Swapping side chains on a minibinder for a DUF4157 domain-containing protein

The target is a DUF4157 domain-containing protein.

Target sequence: MTYNVSRLPKEARGLLGPYFPGFNLTRIRIQEGIPWYVVGRPRGYADRNKIYLARGEFRIDTIEGMSLLAHEIVHCRQYEMFGVWNFRARYLGDYLMNLRRGMSLDEAYLNIPFEVEARMIERQVFSEISRLSAETLDQLKKLMI

Starting binder: MSLAILIIAYIYLPPEIFIAFLQVYLLYRRAKARGDEEKRRYYERRLRRKFKDAFPDYYYYFQ

This is the structural model for those sequences.
């Protein structure tokens, strides 16, 4: 099976850039399609500078699609900051510690600090792009006489 | 069912995908400890299928 692999579009880089100061968004690659053998059927995941998105999830024209991209870009930045094996080791170590502290499997995953950071940025992007779109529409309505 | 499956998955998969393998393994171990044979077979089949699909070259050594 052949997957489509592309760079982040210019529009996405423009909108997301402010959330990732000092991080080079042009090196990120997007694959549309998650390998069929991937367990859990995630909406997306990151491996180093490559983001894999489930079919239908690469949608830069929606708030939901941009928010998902922001989530995965946080992981790309975490990989760059920590290195591949340090990121992997900390990710797993934090999950195991959460389980040791008595969390359920789902709670342990959601409370991995790397995932908490990614969700925080995802929510920030969702909220701020939603507000900007509404403000733009409101301004256009005021100009229509 | 061996720890080698998890070691191979940890080495080669991104950590959030590895965690998905680990969760299925933990559910298998939980079902085995409880004597829940139906769930034990279900999670074992699920884990083996996903391991075969992800690592076909390694799978034939662990048949």
């Amino acid at each position: 099976m052949t997957y489509n692999v592309s760079r982040l579009p210019k529009e996405a880089r423009g909108l997301l850039g402010p959330y990732f100061p000092g991080f080079n968004l042009t090196r990120i690659r997007i694959q549309e399609g998650i390998p069929w053998y991937v367990v859990g059927r995630p909406r997306g995941y990151a491996d180093r500078n490559k983001i894999y998105l489930a079919r239908g999830e690469f949608r830069i024209d929606t708030i939901e699609g941009m928010s998902l991209l922001a989530h995965e870009i946080v992981h790309c930045r975490q990989y760059e900051m920590f290195g591949v094996w340090n990121f992997r080791a900390r990710y797993l170590g934090d999950y195991l510690m959460n389980l040791r502290r008595g969390m359920s499997l789902d709670e342990a995953y959601l409370n991995i600090p790397f995932e908490v950071e990614a969700r925080m940025i995802e929510r920030q992007v969702f909220s701020e792009i939603s507000r900007l779109s509404a403000e733009t529409l409101d301004q256009l309505k005021k100009l229509m006489i | 069912m061996s720890l080698a499956i998890l070691i191979i998955a940890y080495i080669y998969l991104p950590p959030e995908i590895f965690i998905a393998f680990l969760q299925v393994y933990l559910l298998y171990r939980r079902a085995k400890a409880r004597g829940d044979e139906e769930k034990r077979r279900y999670y074992e089949r699920r884990l083996r299928r996903k391991f075969k699909d992800a690592f076909p070259d390694y799978y034939y050594y662990f048949q």

Every effect on binding described here is a computed prediction, as is every structure, and none comes from an experiment.

What does p.Ala20Pro/p.Gln23Asn/p.Arg30Ser/p.Ala54Glu do to the starting binder, our first incumbent?

Prediction: The mutant scores far below it and cannot be placed reliably on the target. In the incumbent, binder Ala20 and Ala54 rest on target Val39 and Tyr37 respectively, while binder Gln23 hydrogen-bonds to target Tyr95 and the backbone of target Leu105. Proline could distort helix 2, and asparagine may not reach those partners, but the swaps cannot be judged separately.

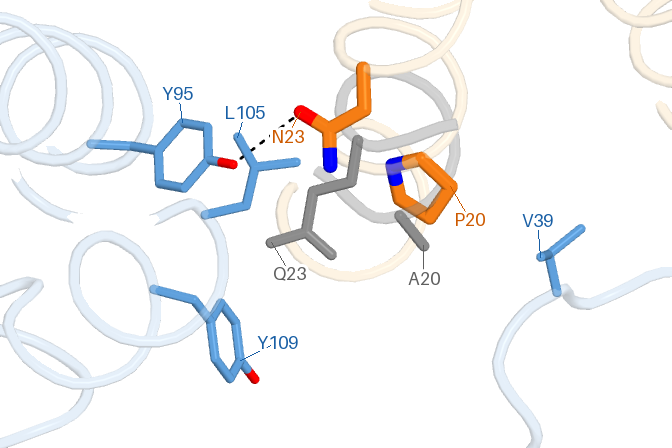
Binder swaps p.Gln23Asn/p.Ala20Pro near target Val39, Tyr95 and Leu105, with old side chains gray, new ones orange and target residues blue. Only one of the repeated predictions is pictured each time, with dashes for its possible hydrogen bonds; a bond that most other predictions lack is treated as absent in the text.

How does p.Phe18Leu fare in the binder's second helix?

Prediction: It scores below the incumbent. Binder Phe18 lies against target Leu92, and with leucine the binding arrangement becomes uncertain. Both side chains are hydrophobic, so the ring's size or shape probably matters.

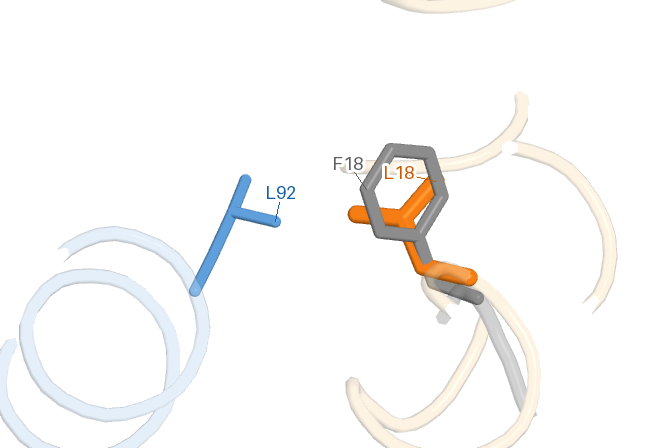
The p.Phe18Leu swap beside target Leu92.

What about p.Glu16Asp/p.Leu27Ser, along the same helix?

Prediction: This pair scores below the incumbent. Binder Asp16 loses glutamate's contact with target Tyr45 yet stays near the like charge of target Glu115. Binder Ser27 only grazes target Leu105, which binder Leu26 and Arg30 now contact. Either shortened side chain could be giving up useful packing.

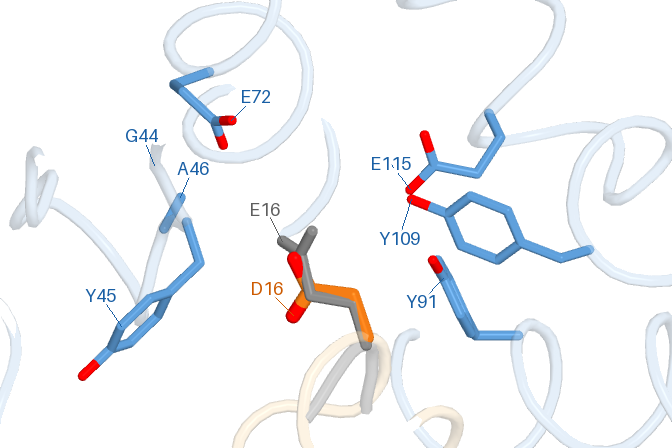
The p.Glu16Asp swap among target Tyr45, Glu72, Tyr91 and Glu115.

What happens with p.Leu13Arg/p.Pro15Gln/p.Glu16Val/p.Ala20Gly, around the start of helix 2?

Prediction: The result scores far below the incumbent, with no dependable model of the complex. Binder Pro15 normally nestles against target Phe87, Arg88 and Tyr91. Losing that compact ring is one plausible cause, and a helix-loosening glycine facing target Val39 is another.

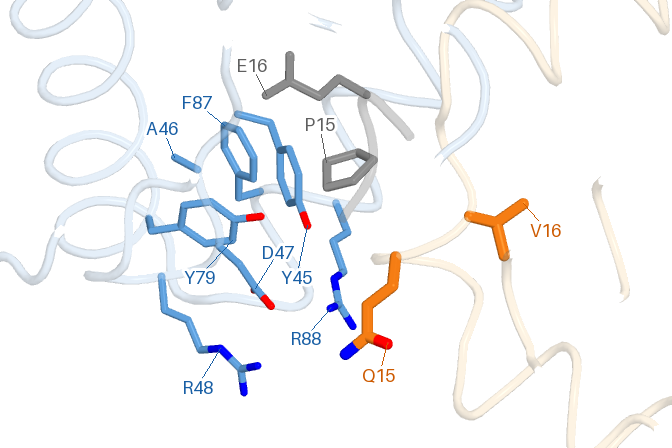
The p.Glu16Val/p.Pro15Gln swaps, overlaid on the earlier pose, near target Tyr45, Phe87 and Arg88.

Does p.Ile11Val, in helix 1, make a difference?

Prediction: It scores about level with the incumbent and is not kept. Binder residue 11 hydrogen-bonds to target Arg88 through its backbone in both versions, which may explain why trimming the side chain matters little.

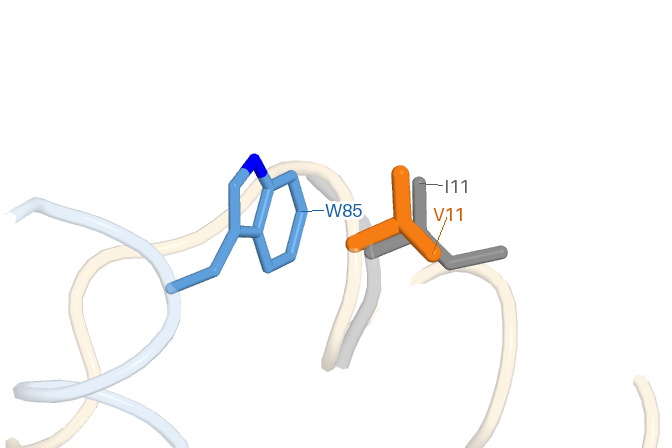
The p.Ile11Val swap beside target Trp85.

Where does p.Lys50Ser, in helix 3, land?

Prediction: This mutant scores above the incumbent and replaces it. Binder Lys50 presses against target Val39, whereas serine hardly reaches it. Less contact is favored here, perhaps because a long, charged side chain is awkward to accommodate beside a hydrophobic patch.

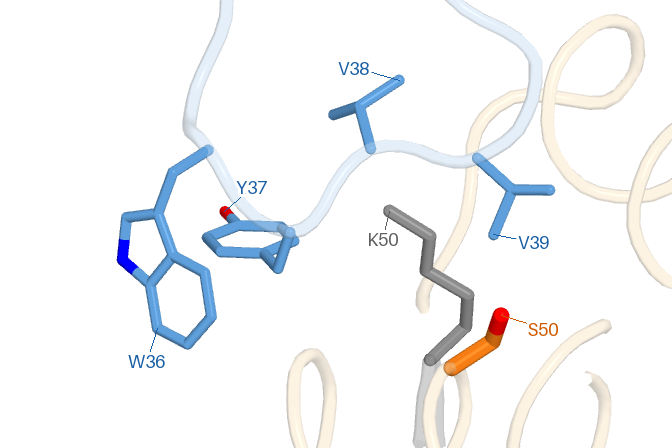
The p.Lys50Ser swap alongside target Trp36, Tyr37, Val38 and Val39.

With Ser50 in the binder, what comes of p.Glu16Arg/p.Asp53Glu?

Prediction: The two designs score about the same, so the incumbent stays. Binder Glu16 touches target Tyr45 and Tyr91 but sits near the target's acidic Glu72 and Glu115. Arginine instead contacts and hydrogen-bonds to target Tyr109. Binder residue 53 keeps target Trp36 and Tyr37 as partners. Removing the apparent repulsion brings no net gain in this pairing.

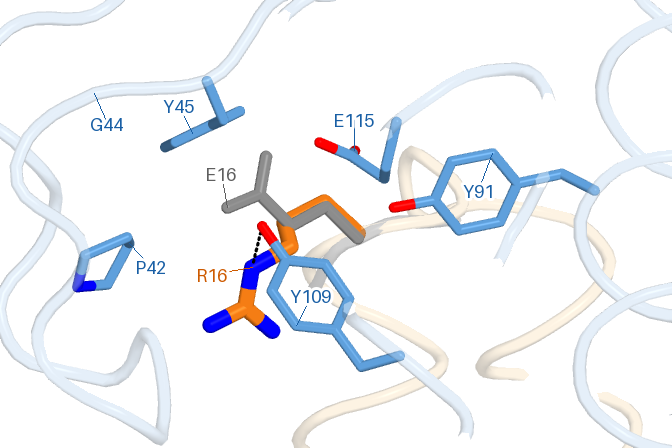
The p.Glu16Arg swap near target Tyr45, Tyr91, Tyr109 and Glu115.

How does helix 2 take to p.Phe18Tyr/p.Ile19Met?

Prediction: The mutant scores below the incumbent. Binder Tyr18 still meets target Leu92, and binder Met19 adds target Tyr109 to the existing contacts with target Tyr91 and Tyr95. However, binder Gln23 loses its hydrogen bond to target Tyr95 and its packing against target Leu105. Those losses may outweigh the added contacts.

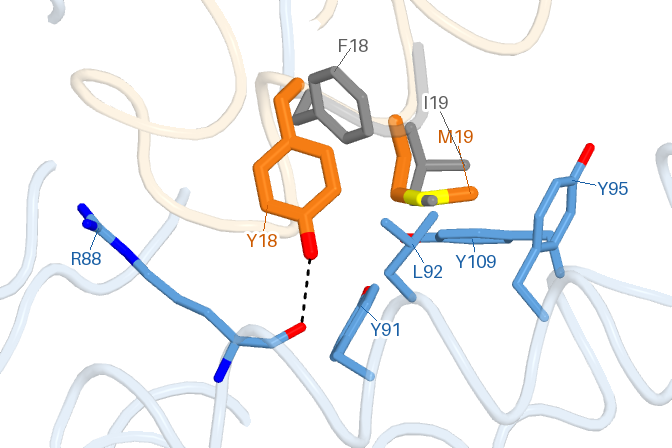
The p.Ile19Met/p.Phe18Tyr swaps with target Tyr91, Leu92, Tyr95 and Tyr109.

What follows from p.Ile17Leu/p.Val24Thr/p.Asp53Glu/p.Ala54Arg, spread over helices 2 and 3?

Prediction: The combination scores above the incumbent, and all four swaps carry forward. Binder Leu17 keeps contact with target Val38 and Tyr45, binder Thr24 just brushes target Val39, and binder residues 53 and 54 keep their aromatic partners. Nearby, binder Arg49 now rests on target Trp36, and binder Ser50 hydrogen-bonds to the backbone of target Tyr37. Helix 3 seems better seated, though no single swap can claim the credit.

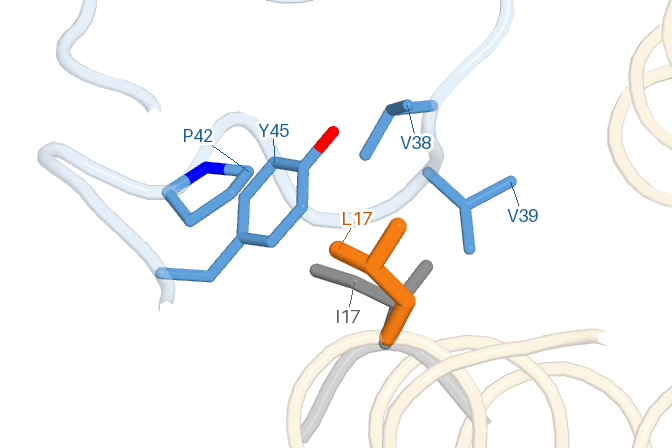
The p.Ile17Leu swap among target Val38, Val39, Pro42 and Tyr45.

What is the effect of p.Pro14Asp, in the loop before helix 2?

Prediction: It scores far below the new incumbent, and its position on the target is unresolved. Binder Pro14 sits against target Tyr45 and Asp47. Aspartate would loosen the loop and put one negative charge beside another, either of which could account for the drop.

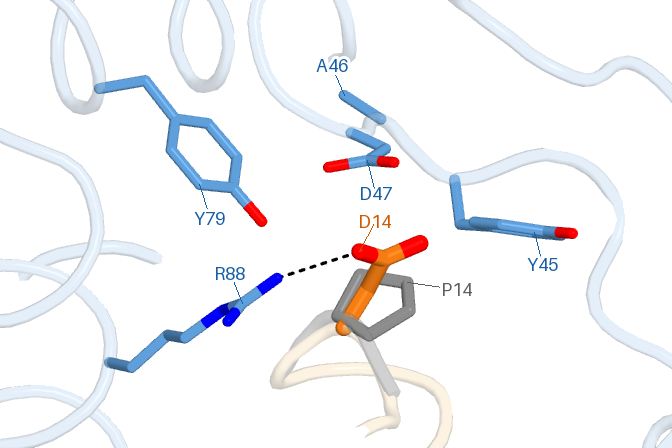
The p.Pro14Asp swap near target Tyr45, Asp47 and Arg88.

How does p.Ala20Trp/p.Gln23Trp, in the middle of helix 2, compare?

Prediction: The double tryptophan scores far below the incumbent and yields no trustworthy bound structure. Binder Ala20 fits against target Val39, where a bulky ring may lack room. Replacing binder Gln23 also removes the amide that links to target Tyr95 and the backbone of target Leu105.

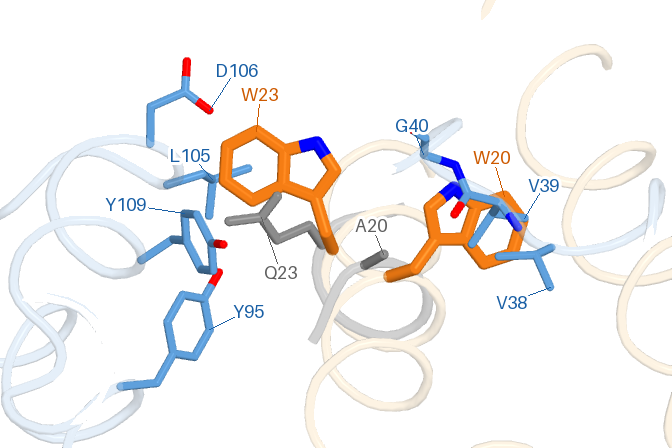
The p.Gln23Trp/p.Ala20Trp swaps, overlaid on the earlier pose, with target Val39, Tyr95 and Leu105.

What does p.Leu17His/p.Arg49Thr do in helices 2 and 3?

Prediction: This mutant scores far below the incumbent. The contacts do not explain it, since binder His17 still meets target Val38 and Tyr45, and binder Thr49 still meets target Trp36. Polar histidine may suit its greasy site poorly, or threonine may cover the tryptophan ring less well than arginine.

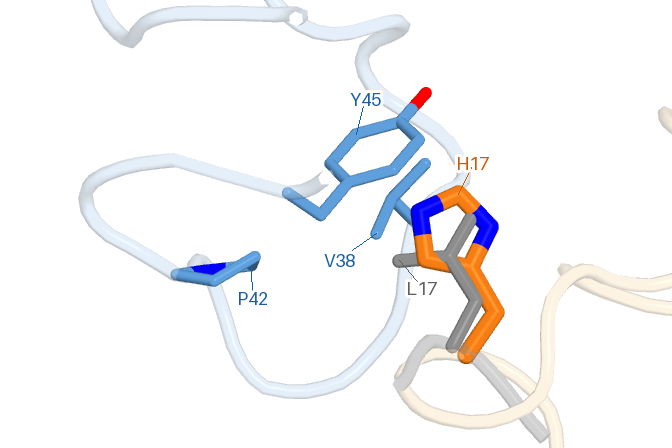
The p.Leu17His swap beside target Val38, Pro42 and Tyr45.

And p.Leu13Ile/p.Pro15Glu/p.Glu16Lys/p.Arg49Lys?

Prediction: Together they score far below the incumbent. Binder Lys16 gains a salt bridge to target Glu72 and a hydrogen bond to the backbone of target Gly44. Meanwhile, binder residue 15 loses target Phe87, and binder Phe21 loses target Val39. Trading proline for a charge among aromatic rings may be costly, and a new salt bridge does not guarantee a better design.

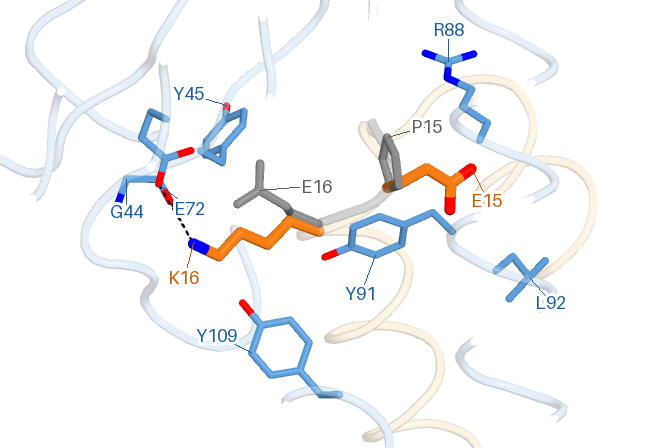
The p.Glu16Lys/p.Pro15Glu swaps with target Gly44, Glu72, Arg88 and Tyr91.

How does p.Ile8Leu, in helix 1, turn out?

Prediction: It scores far below the incumbent. Neither side chain makes lasting contact with the target, and binder Glu16 even gains contact with target Tyr91, so the interface offers no explanation. An effect on the binder's own packing is possible.

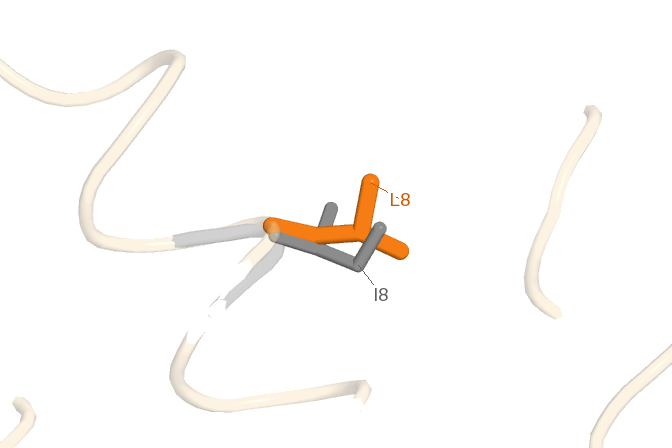
The p.Ile8Leu swap, with no target residue close enough to draw.

What about p.Tyr10Phe/p.Leu17Val/p.Thr24Met/p.Arg54Leu, across three helices?

Prediction: The set scores below the incumbent. Binder Phe10 adds contact with target Ala89, binder Met24 settles against target Val39, and binder residues 17 and 54 keep their partners. The extra hydrophobic contact does not pay off, and the cause is unclear. Valine might fill the space by target Val38 and Tyr45 less fully than leucine.

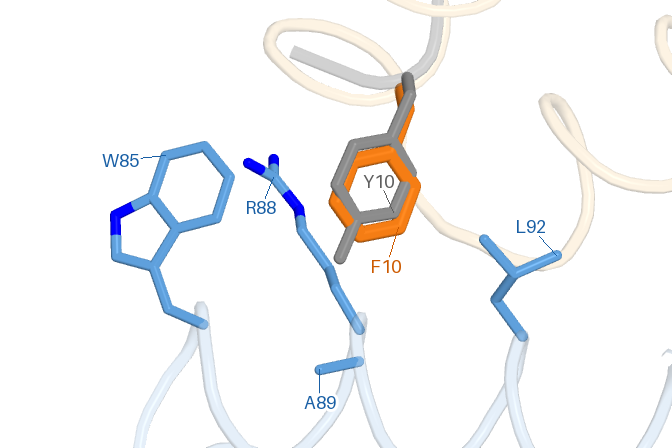
The p.Tyr10Phe swap near target Trp85, Arg88, Ala89 and Leu92.

Where does p.Glu16Arg/p.Phe62Leu, in helices 2 and 4, come out?

Prediction: Scoring above the incumbent, this mutant takes its place. Binder residue 16 trades a hydrogen bond to the backbone of target Ala46 for one to target Tyr109, keeps touching target Tyr45, and no longer brings negative charge near target Glu72 and Glu115. Binder residue 62 stays off the interface. Arginine is a tempting explanation, but it gives no gain alongside p.Asp53Glu in the earlier design, so the changed background or p.Phe62Leu may contribute.

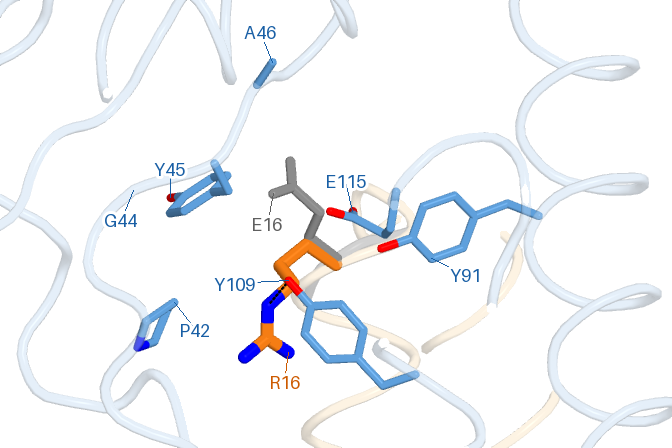
The p.Glu16Arg swap among target Tyr45, Ala46, Tyr109 and Glu115.

What does p.Tyr10Phe/p.Arg30Glu change in helices 1 and 2?

Prediction: It scores on a par with the incumbent, which stays. Without its hydroxyl, binder residue 10 loses a hydrogen bond to the backbone of target Ala89, but the ring lies against target Arg88 and Leu92. Binder Leu13 loses its backbone bond to target Arg88, and binder residue 30 its faint touch on target Leu105. These contacts seem dispensable, or else the ring's packing compensates.

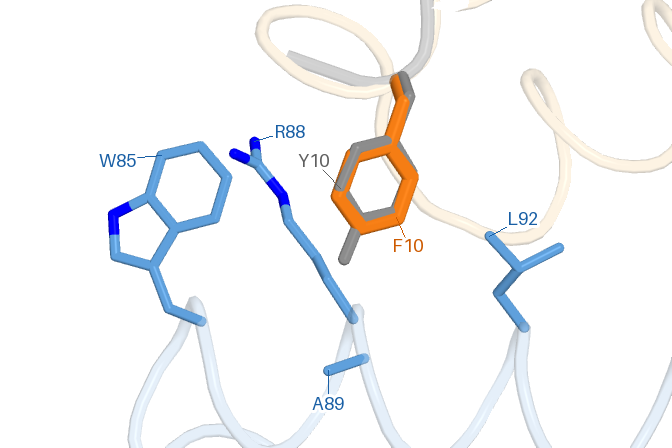
The p.Tyr10Phe swap with target Arg88, Ala89 and Leu92.

How does the binder respond to p.Pro14Leu/p.Leu17Arg?

Prediction: The pair scores far below the incumbent, and no convincing placement emerges. Binder Pro14 and Leu17 both lean on target Tyr45. The swaps remove a rigid loop residue and bring charge to the hydrophobic site by target Val38, and either could be responsible.

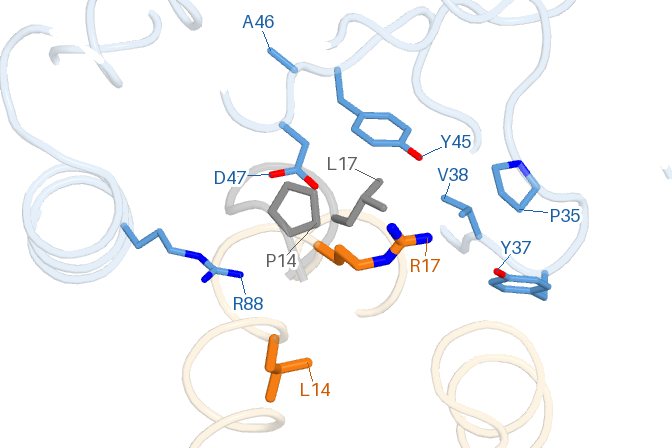
The p.Pro14Leu/p.Leu17Arg swaps, overlaid on the earlier pose, near target Val38, Tyr45 and Asp47.

What results from p.Leu13Glu/p.Pro15Leu/p.Arg16Thr/p.Ser50Phe?

Prediction: This mutant scores far below the incumbent, with a complex too uncertain to read. It removes binder Pro15 from its aromatic neighbors, along with the side chains that hydrogen-bond to target Tyr109 and the backbone of target Tyr37. Several losses probably add up.

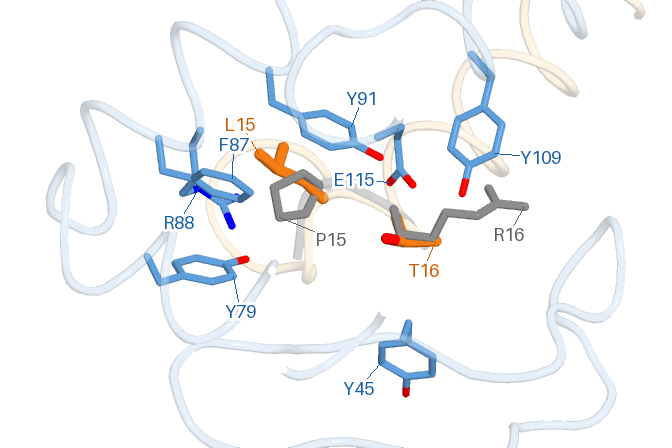
The p.Pro15Leu/p.Arg16Thr swaps with target Tyr45, Phe87, Tyr91 and Tyr109.

The best design overall carries p.Glu16Arg/p.Ile17Leu/p.Val24Thr/p.Lys50Ser/p.Asp53Glu/p.Ala54Arg/p.Phe62Leu. It scores far above the starting binder, and its interface is predicted with confidence.

Final binder: MSLAILIIAYIYLPPRLFIAFLQTYLLYRRAKARGDEEKRRYYERRLRRSFKERFPDYYYYLQ

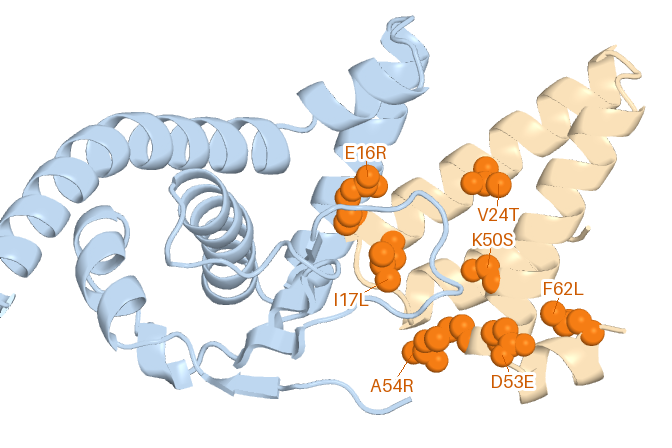
The final complex, with the target pale blue, the binder pale orange and side chains that differ from the start as orange spheres.

The predictions favor a binder that keeps Pro14 against target Tyr45 and Asp47, and Pro15 against target Phe87, Arg88 and Tyr91. Every mutant lacking either proline scores far below its incumbent, although only position 14 is tested alone.

Along the binder's helix 2, they favor leucine at 17 for target Val38 and Tyr45, phenylalanine at 18 for target Leu92, and isoleucine at 19 for target Tyr91 and Tyr95. A small alanine at 20 suits target Val39, glutamine at 23 supplies hydrogen bonds, and leucines at 26 and 27 cover target Leu105. Arginine at 16 fits beside target Tyr109 and the acidic patch, at least in the final background. On helix 3, serine is preferred to lysine at 50, with binder Arg49, Glu53 and Arg54 lying over target Trp36 and Tyr37. Many of these preferences rest on grouped swaps or modelled contacts and remain tentative.

The predictions argue against replacing either proline, putting polar or charged side chains at binder position 17, and introducing helix breakers or bulk at 20. They also advise care away from the interface, where even exchanging binder Ile8 for leucine carries a large predicted cost.